# Shaping a nanobody against HypA

A lone phenylalanine sits in a loop of the bacterial hydrogenase maturation nickel metallochaperone HypA, between a helix and a glutamate-bearing strand near the C-terminus. This patch is our nanobody's target. All structures here are computed, and binding is judged from the predicted interfaces, with nothing measured.

Target: MHDLHEADRILKLVLDHAERNNFKKVTKIIIGLGNIIEHGLNIDPDNLKFNISMLARETKADEAEIVVEKIDGDTWELKEIEGDKNI

Starting nanobody: EVQLLESGGGEVQPGGSLRLSCAASGFTVSSNAMSWYRQAPGKQREWVSTIYKDGRTEYAESVKGRFTISRDNAKNTLYLQMSSLRAEDTAVYYCARGKYIGDTFIRGSADVWGQGTLVTVKP

The two are predicted to dock like this:
């Protein structure tokens, strides 16, 4: 799964933001995804969602709602997270 | 100095309406994501609604269709129009300026809070 690397980078950023804000749980993640091309293929939004959800198991981001929105360019951005300071 | 001052709270009957106002000073409302939160007695503060810099709005499911967030850029003021009020809407309502880390919006936290205005929906 060649987009697992990007999923890992995104999740690490999510968890870093959660820690800096003292969140106990991340409930929503909104990602902007551009045209990241390897060997003529774009990263598939559904595969990215799946890979992030799989990596998020047993982390603060476990079961978070993941939204992928198209953006311009050849990169991704973390547009928003929602967190809860209470368990 | 950066300040947010809410007003417009009060007592209302079920099914009634109220408009909350939040006067901002020390920064421009339209240049920021702005939010309403509420805290019911004995409960944790919860997100209600956000209006983003570009004017997009989002609502908590519990208030969707009943509440409308808006802003008046000339008055530098945020509003929450509340309709079809229910007993469960009784809370202190807080105006908040949204928090960013880099380009990431952080919902569930804020970098400026108002003092709150009480809304009581009578049983």
């Amino acid at each position: 799964m060649h987009d697992l690397h990007e999923a890992d980078r995104i999740l690490k950023l999510v968890l870093d933001h959660a820690e800096r804000n003292n969140f106990k749980k991340v409930t929503k993640i909104i990602i902007g995804l551009g045209n990241i091309i390897e060997h003529g293929l774009n990263i598939d939004p559904d595969n990215l969602k799946f890979n992030i959800s799989m990596l998020a198991r047993e982390t603060k981001a476990d079961e978070a709602e993941i939204v992928v929105e198209k953006i311009d360019g050849d990169t991704w951005e973390l547009k928003e997270i929602e967190g809860d300071k209470n368990i | 100095e950066v300040q947010l001052l809410e007003s417009g709270g009060g007592e209302v009957q079920p099914g009634g309406s109220l408009r909350l106002s939040c006067a901002a000073s020390g920064f421009t409302v339209s240049s920021n994501a702005m939010s309403w939160y509420r805290q019911a007695p004995g409960k944790q503060r919860e997100w209600v609604s956000t209006i983003y810099k570009d004017g997009r709005t989002e609502y908590a499911e519990s208030v969707k269709g009943r509440f409308t967030i808006s802003r008046d850029n000339a008055k530098n003021t945020l509003y929450l129009q509340m309709s079809s009020l229910r007993a469960e809407d009784t809370a202190v309502y807080y105006c908040a300026r949204g928090k960013y880390i880099g380009d990431t919006f952080i919902r569930g936290s804020a970098d400026v809070w108002g003092q709150g205005t009480l809304v009581t929906v009578k049983p």

Numbering is sequential along each chain, without an antibody scheme. The binder's CDR3 pairs with the target strand, F105 and R107 making backbone hydrogen bonds to K79, I81 and G83. Between them, binder I106 nestles against target H17, N21, I81 and that phenylalanine, F23. Each trial mutates the baseline, the best design so far.

## 1. Y52A/I101R/F105G/R107G

We model Y52A/I101R/F105G/R107G, and it appears to impair binding severely. No reliable complex emerges. Side chains that met target E80, E82 and the helix are replaced, and the glycines may loosen CDR3, but these effects cannot be separated.

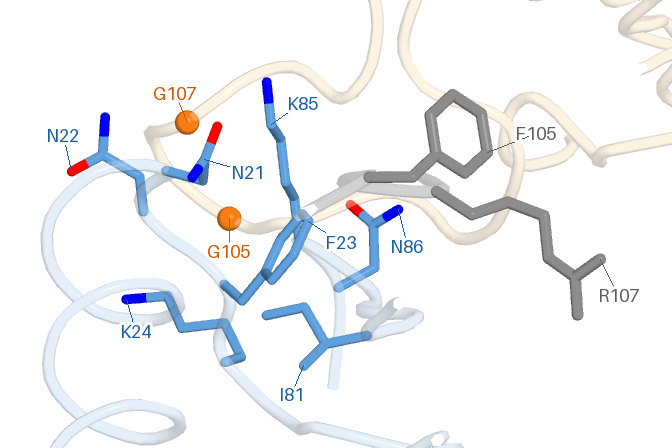
R107G/F105G overlaid on the baseline pose, with old side chains gray, new ones orange and target residues, including F23 and I81, blue. The close-ups each come from a single predicted structure, whose polar contacts are dashed; some don't hold up in repeat predictions, and the text doesn't count them.

## 2. Y52E/T104W

Once Y52E/T104W is made, the predicted interaction is badly undermined. With no dependable pose, we can only suspect that E52 repels target E80, or that tryptophan overfills threonine's place against target H17, L78 and E80.

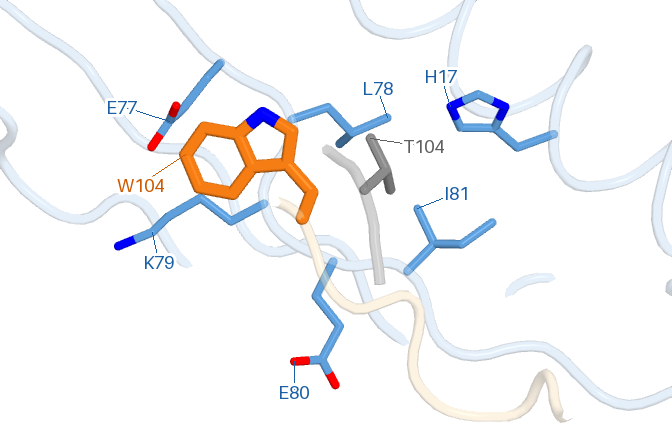
T104W overlaid on the baseline pose near target H17, L78 and E80.

## 3. R107Y

Predicted binding after R107Y is far weaker, and the docking becomes uncertain. Tyrosine cannot keep arginine's salt bridges to target E80 and E82, and its rigid ring may fit poorly between them.

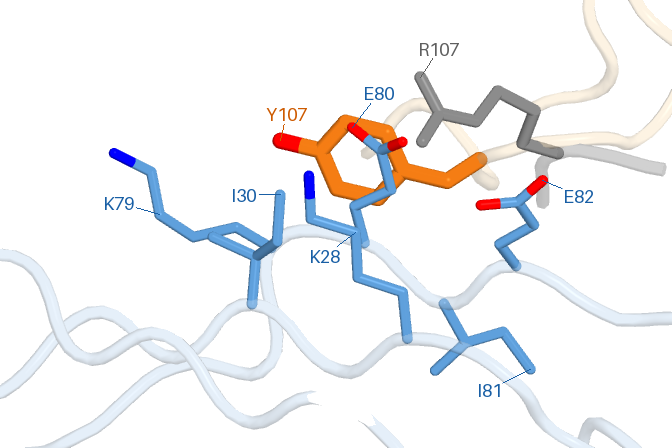
R107Y overlaid on the baseline pose near target K28, E80 and E82.

## 4. R107N

So, R107N versus the baseline: the variant is predicted to bind tighter. Asparagine keeps the backbone pairing and hydrogen-bonds to target E80, while removing a positive charge near target K28, which may outweigh the lost salt bridges.

Elsewhere, binder W47 and E58 gain contacts with target K85, although E58 also nears the like-charged E82, and binder Y52 and T104 lose hydrogen bonds. R107N is carried forward.

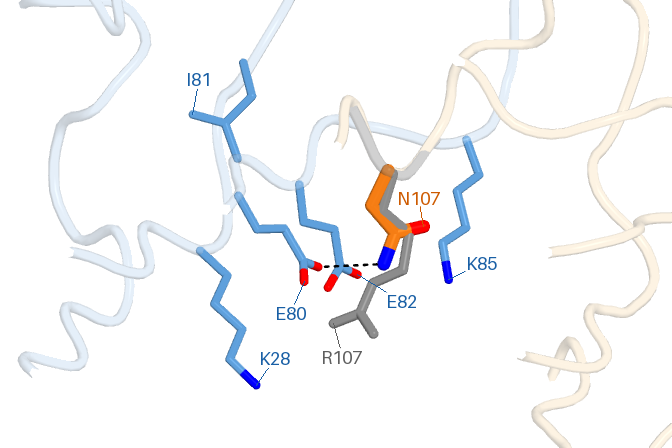
R107N beside target K28, E80 and E82.

## 5. F105Y

F105Y is expected to leave the binder holding about as tightly. Either residue lies against target E80 and pairs with the same backbone, so the hydroxyl seems to add little. The baseline stays.

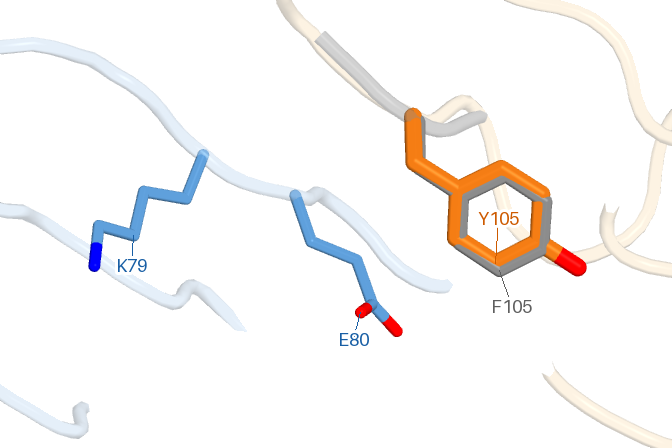
F105Y beside target K79 and E80.

## 6. I101E/T104V/F105Y/A110P

With I101E/T104V/F105Y/A110P, computed affinity rises. Where isoleucine only leaned on target H17, E101 hydrogen-bonds to H17 and N21 and forms a salt bridge with R20. Binder V104 keeps threonine's packing but loses its bond to the target's L78 backbone, and Y105 behaves as before. Binder P110 grazes target I87, which framework R45 now engages.

An acid suits this polar, basic stretch of helix, but no mutation can be credited alone. All four enter the baseline.

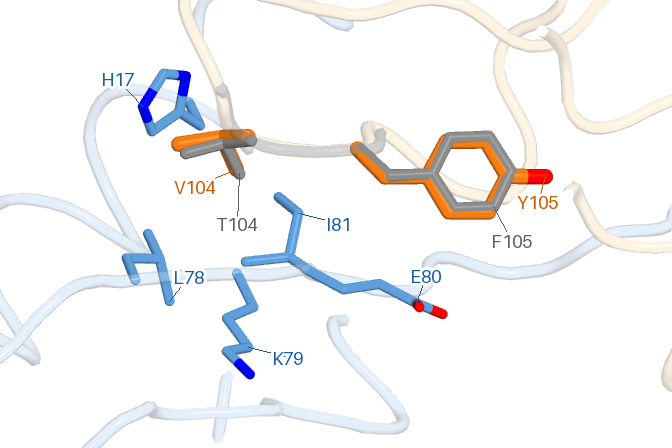
T104V/F105Y beside target H17, L78, K79 and E80.

## 7. V104T

Here the reversion V104T is modeled, and binding appears essentially unaffected. The hydrogen bond to the target's L78 backbone returns with the same packing, suggesting that shape matters more than the hydroxyl. Valine stays.

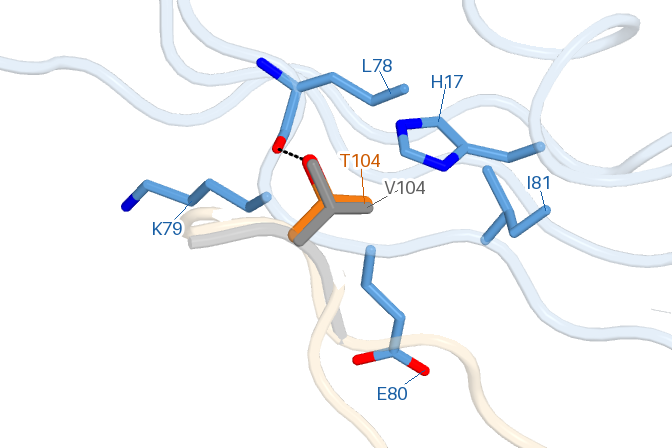
V104T beside target H17, L78 and E80.

## 8. V104D

Once V104D is made, the modeled interaction is severely undermined. No trustworthy pose remains. Aspartate is similar in size, so the likely problem is a partly buried negative charge beside target E80.

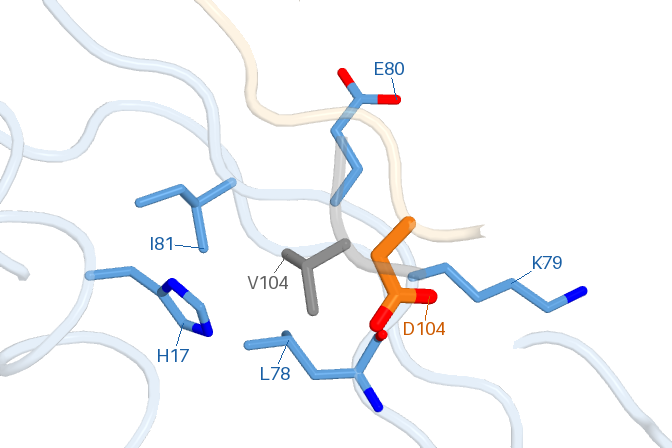
V104D overlaid on the baseline pose near target H17, L78 and E80.

## 9. Y52I/V104E/I106M/S109E

Computed binding after Y52I/V104E/I106M/S109E is much weaker, with no convincing complex. Binder Y52 only brushed target K85, so suspicion falls on the others: acids would face target E80 and F23, and flexible methionine replaces a well-seated isoleucine.

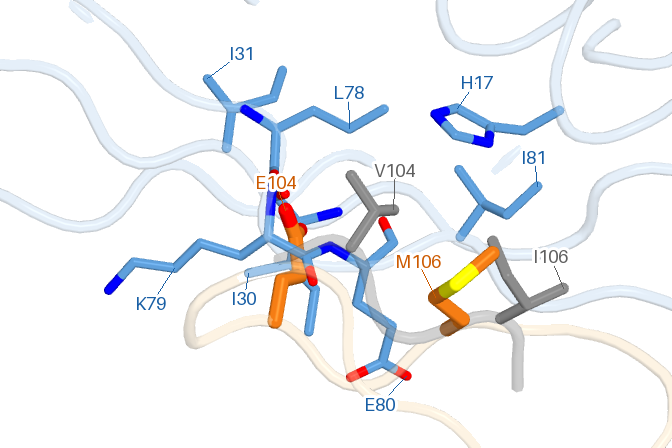
V104E/I106M overlaid on the baseline pose near target H17, E80 and I81.

## 10. Y100Q/E101I/Y105F/N107R

Set Y100Q/E101I/Y105F/N107R against the baseline, and the variant is predicted to bind far more weakly. It gives up E101's polar bonds to the target helix and restores the charge that lay near target K28. Yet those reversions all occur in the starting design, and binder Y100 had no persistent contact, so the contacts do not fully explain why docking becomes unreliable.

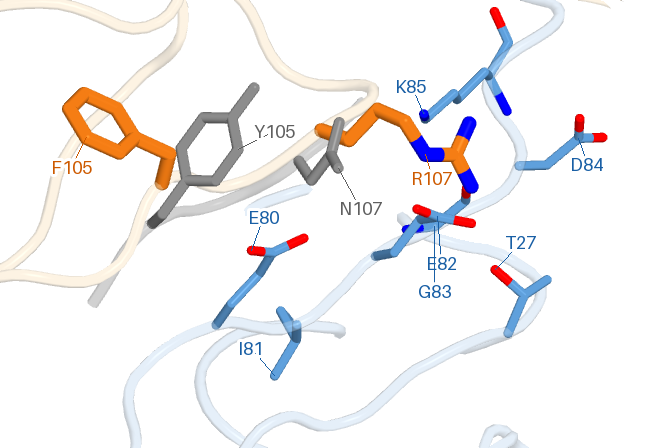
N107R/Y105F overlaid on the baseline pose near target E80, I81 and E82.

## 11. E58R/K99L/Y105F/N107R

E58R/K99L/Y105F/N107R is expected to leave the binder holding less tightly. Binder R58 trades a salt bridge with target K85 for one with E69, and L99 loses the hydrogen bond to target N21. Binder R107 regains its salt bridges, but both new arginines sit near target K28, and the framework releases target I87. The costs apparently outweigh the gains, and the baseline stands.

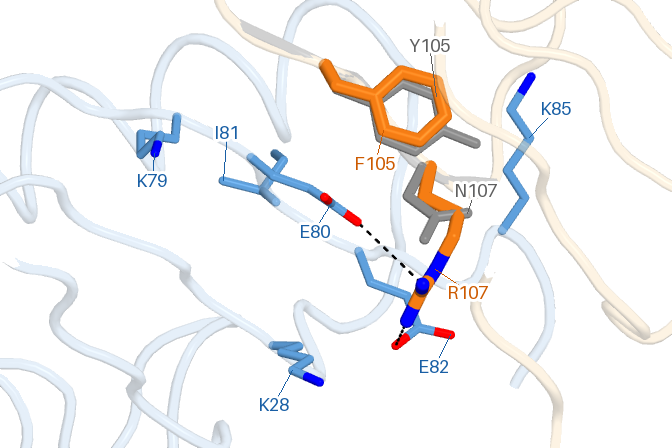
N107R/Y105F beside target K28, E80 and E82.

## 12. Y105F

With Y105F alone, predicted affinity holds steady. Backbone pairing and contact with target E80 persist, so this mutation probably did not drive the previous two losses. Tyrosine stays.

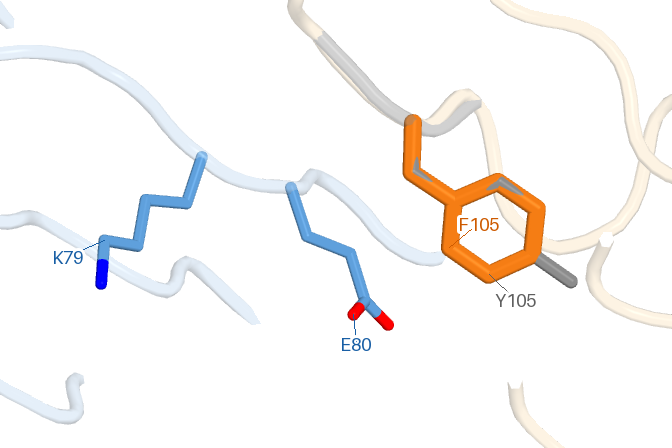
Y105F beside target K79 and E80.

## 13. I106N

We model I106N, and it appears to impair binding greatly. The binder can no longer be placed reliably. Isoleucine filled the space among target H17, N21, F23 and I81, where a polar amide presumably packs poorly and is costly to bury.

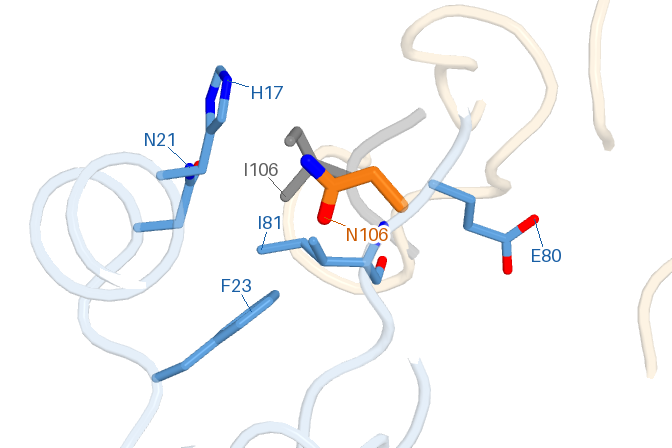
I106N overlaid on the baseline pose near target H17, N21, F23 and I81.

## 14. Y105T/I106F

Once Y105T/I106F is made, the predicted interaction is sharply undermined, leaving the pose in doubt. Threonine removes the ring lying on target E80, while phenylalanine may be too large for the niche beside target F23. Either could be responsible.

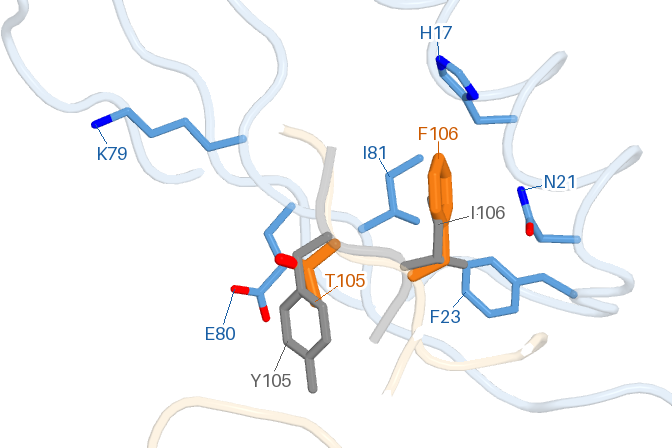
I106F/Y105T with target H17, F23, E80 and I81.

## 15. V104T/G108I

Modeled binding after V104T/G108I is far weaker, with no credible docking. V104T alone was neutral, which points to G108I. Glycine lies lightly against target F23, D84, K85 and I87, and a branched side chain may crowd them or strain the binder's loop.

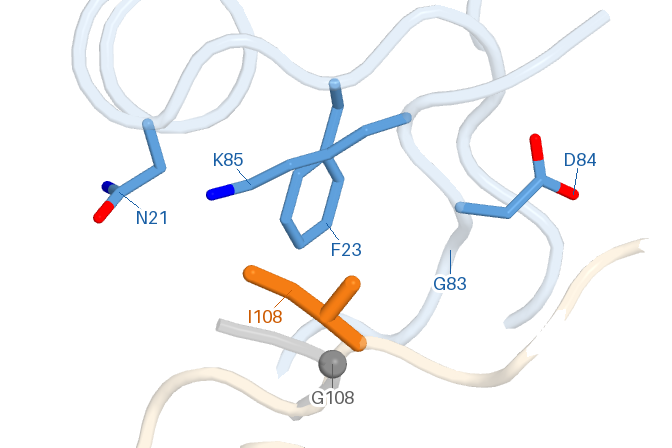
G108I overlaid on the baseline pose near target F23, D84 and K85.

## 16. N32H/Y52R

So, N32H/Y52R versus the baseline: the variant is predicted to bind tighter. In CDR2, a tyrosine that skimmed target K85 becomes an arginine salt-bridged to target E80. CDR1 position 32 makes no lasting contact either way, so the bridge is the plausible explanation, though it is not tested alone. Both mutations are kept.

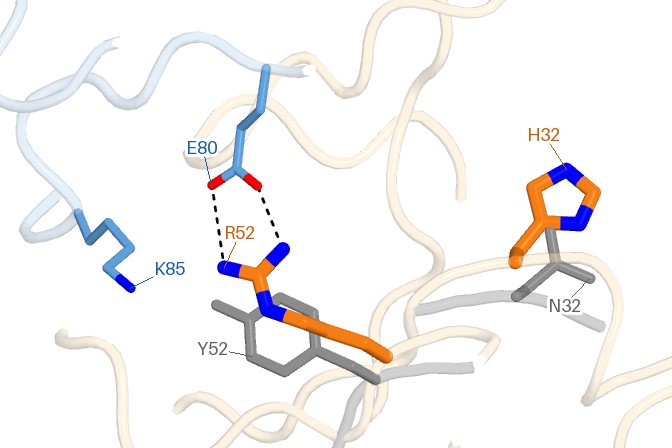
Y52R/N32H with target E80 and K85.

## What HypA wants from a binder

The best design carries N32H/Y52R/I101E/T104V/F105Y/R107N/A110P. It is predicted to bind far better than the starting nanobody, with a confidently modeled interface.

Final nanobody: EVQLLESGGGEVQPGGSLRLSCAASGFTVSSHAMSWYRQAPGKQREWVSTIRKDGRTEYAESVKGRFTISRDNAKNTLYLQMSSLRAEDTAVYYCARGKYEGDVYINGSPDVWGQGTLVTVKP

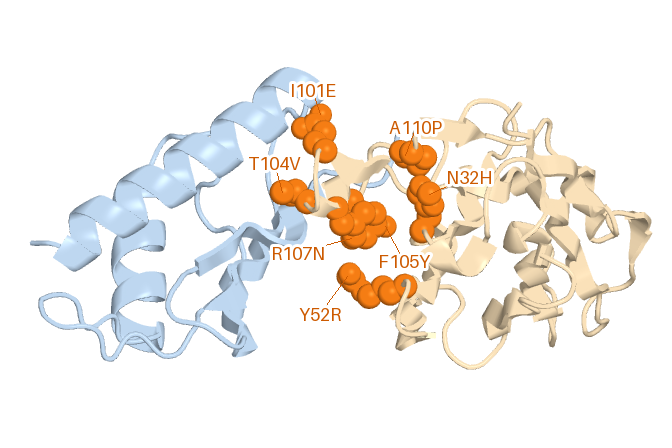
The final complex, with HypA pale blue, the nanobody pale orange and side chains changed from the start as orange spheres.

The predictions favor a CDR3 that pairs with the target strand through binder positions 105 and 107, with isoleucine at 106 seated beside target F23. Position 104 suits compact, uncharged valine or threonine, and 105 takes phenylalanine or tyrosine equally. At 107, asparagine does better than arginine and far better than tyrosine, while 108 is best left as glycine.

Around this core they favor complementary charges, although these gains come only in combinations: binder E101 facing target R20, and binder R52 facing target E80. Binder K99 bonds to target N21, binder S109 rests on F23, and framework Y37, R45, W47 and W113 hold the target's tail at K85 and I87.

They argue against an acid at 104 or a polar residue at 106 and, less directly, against bulk at 104, 106 or 108 and positive charge near target K28.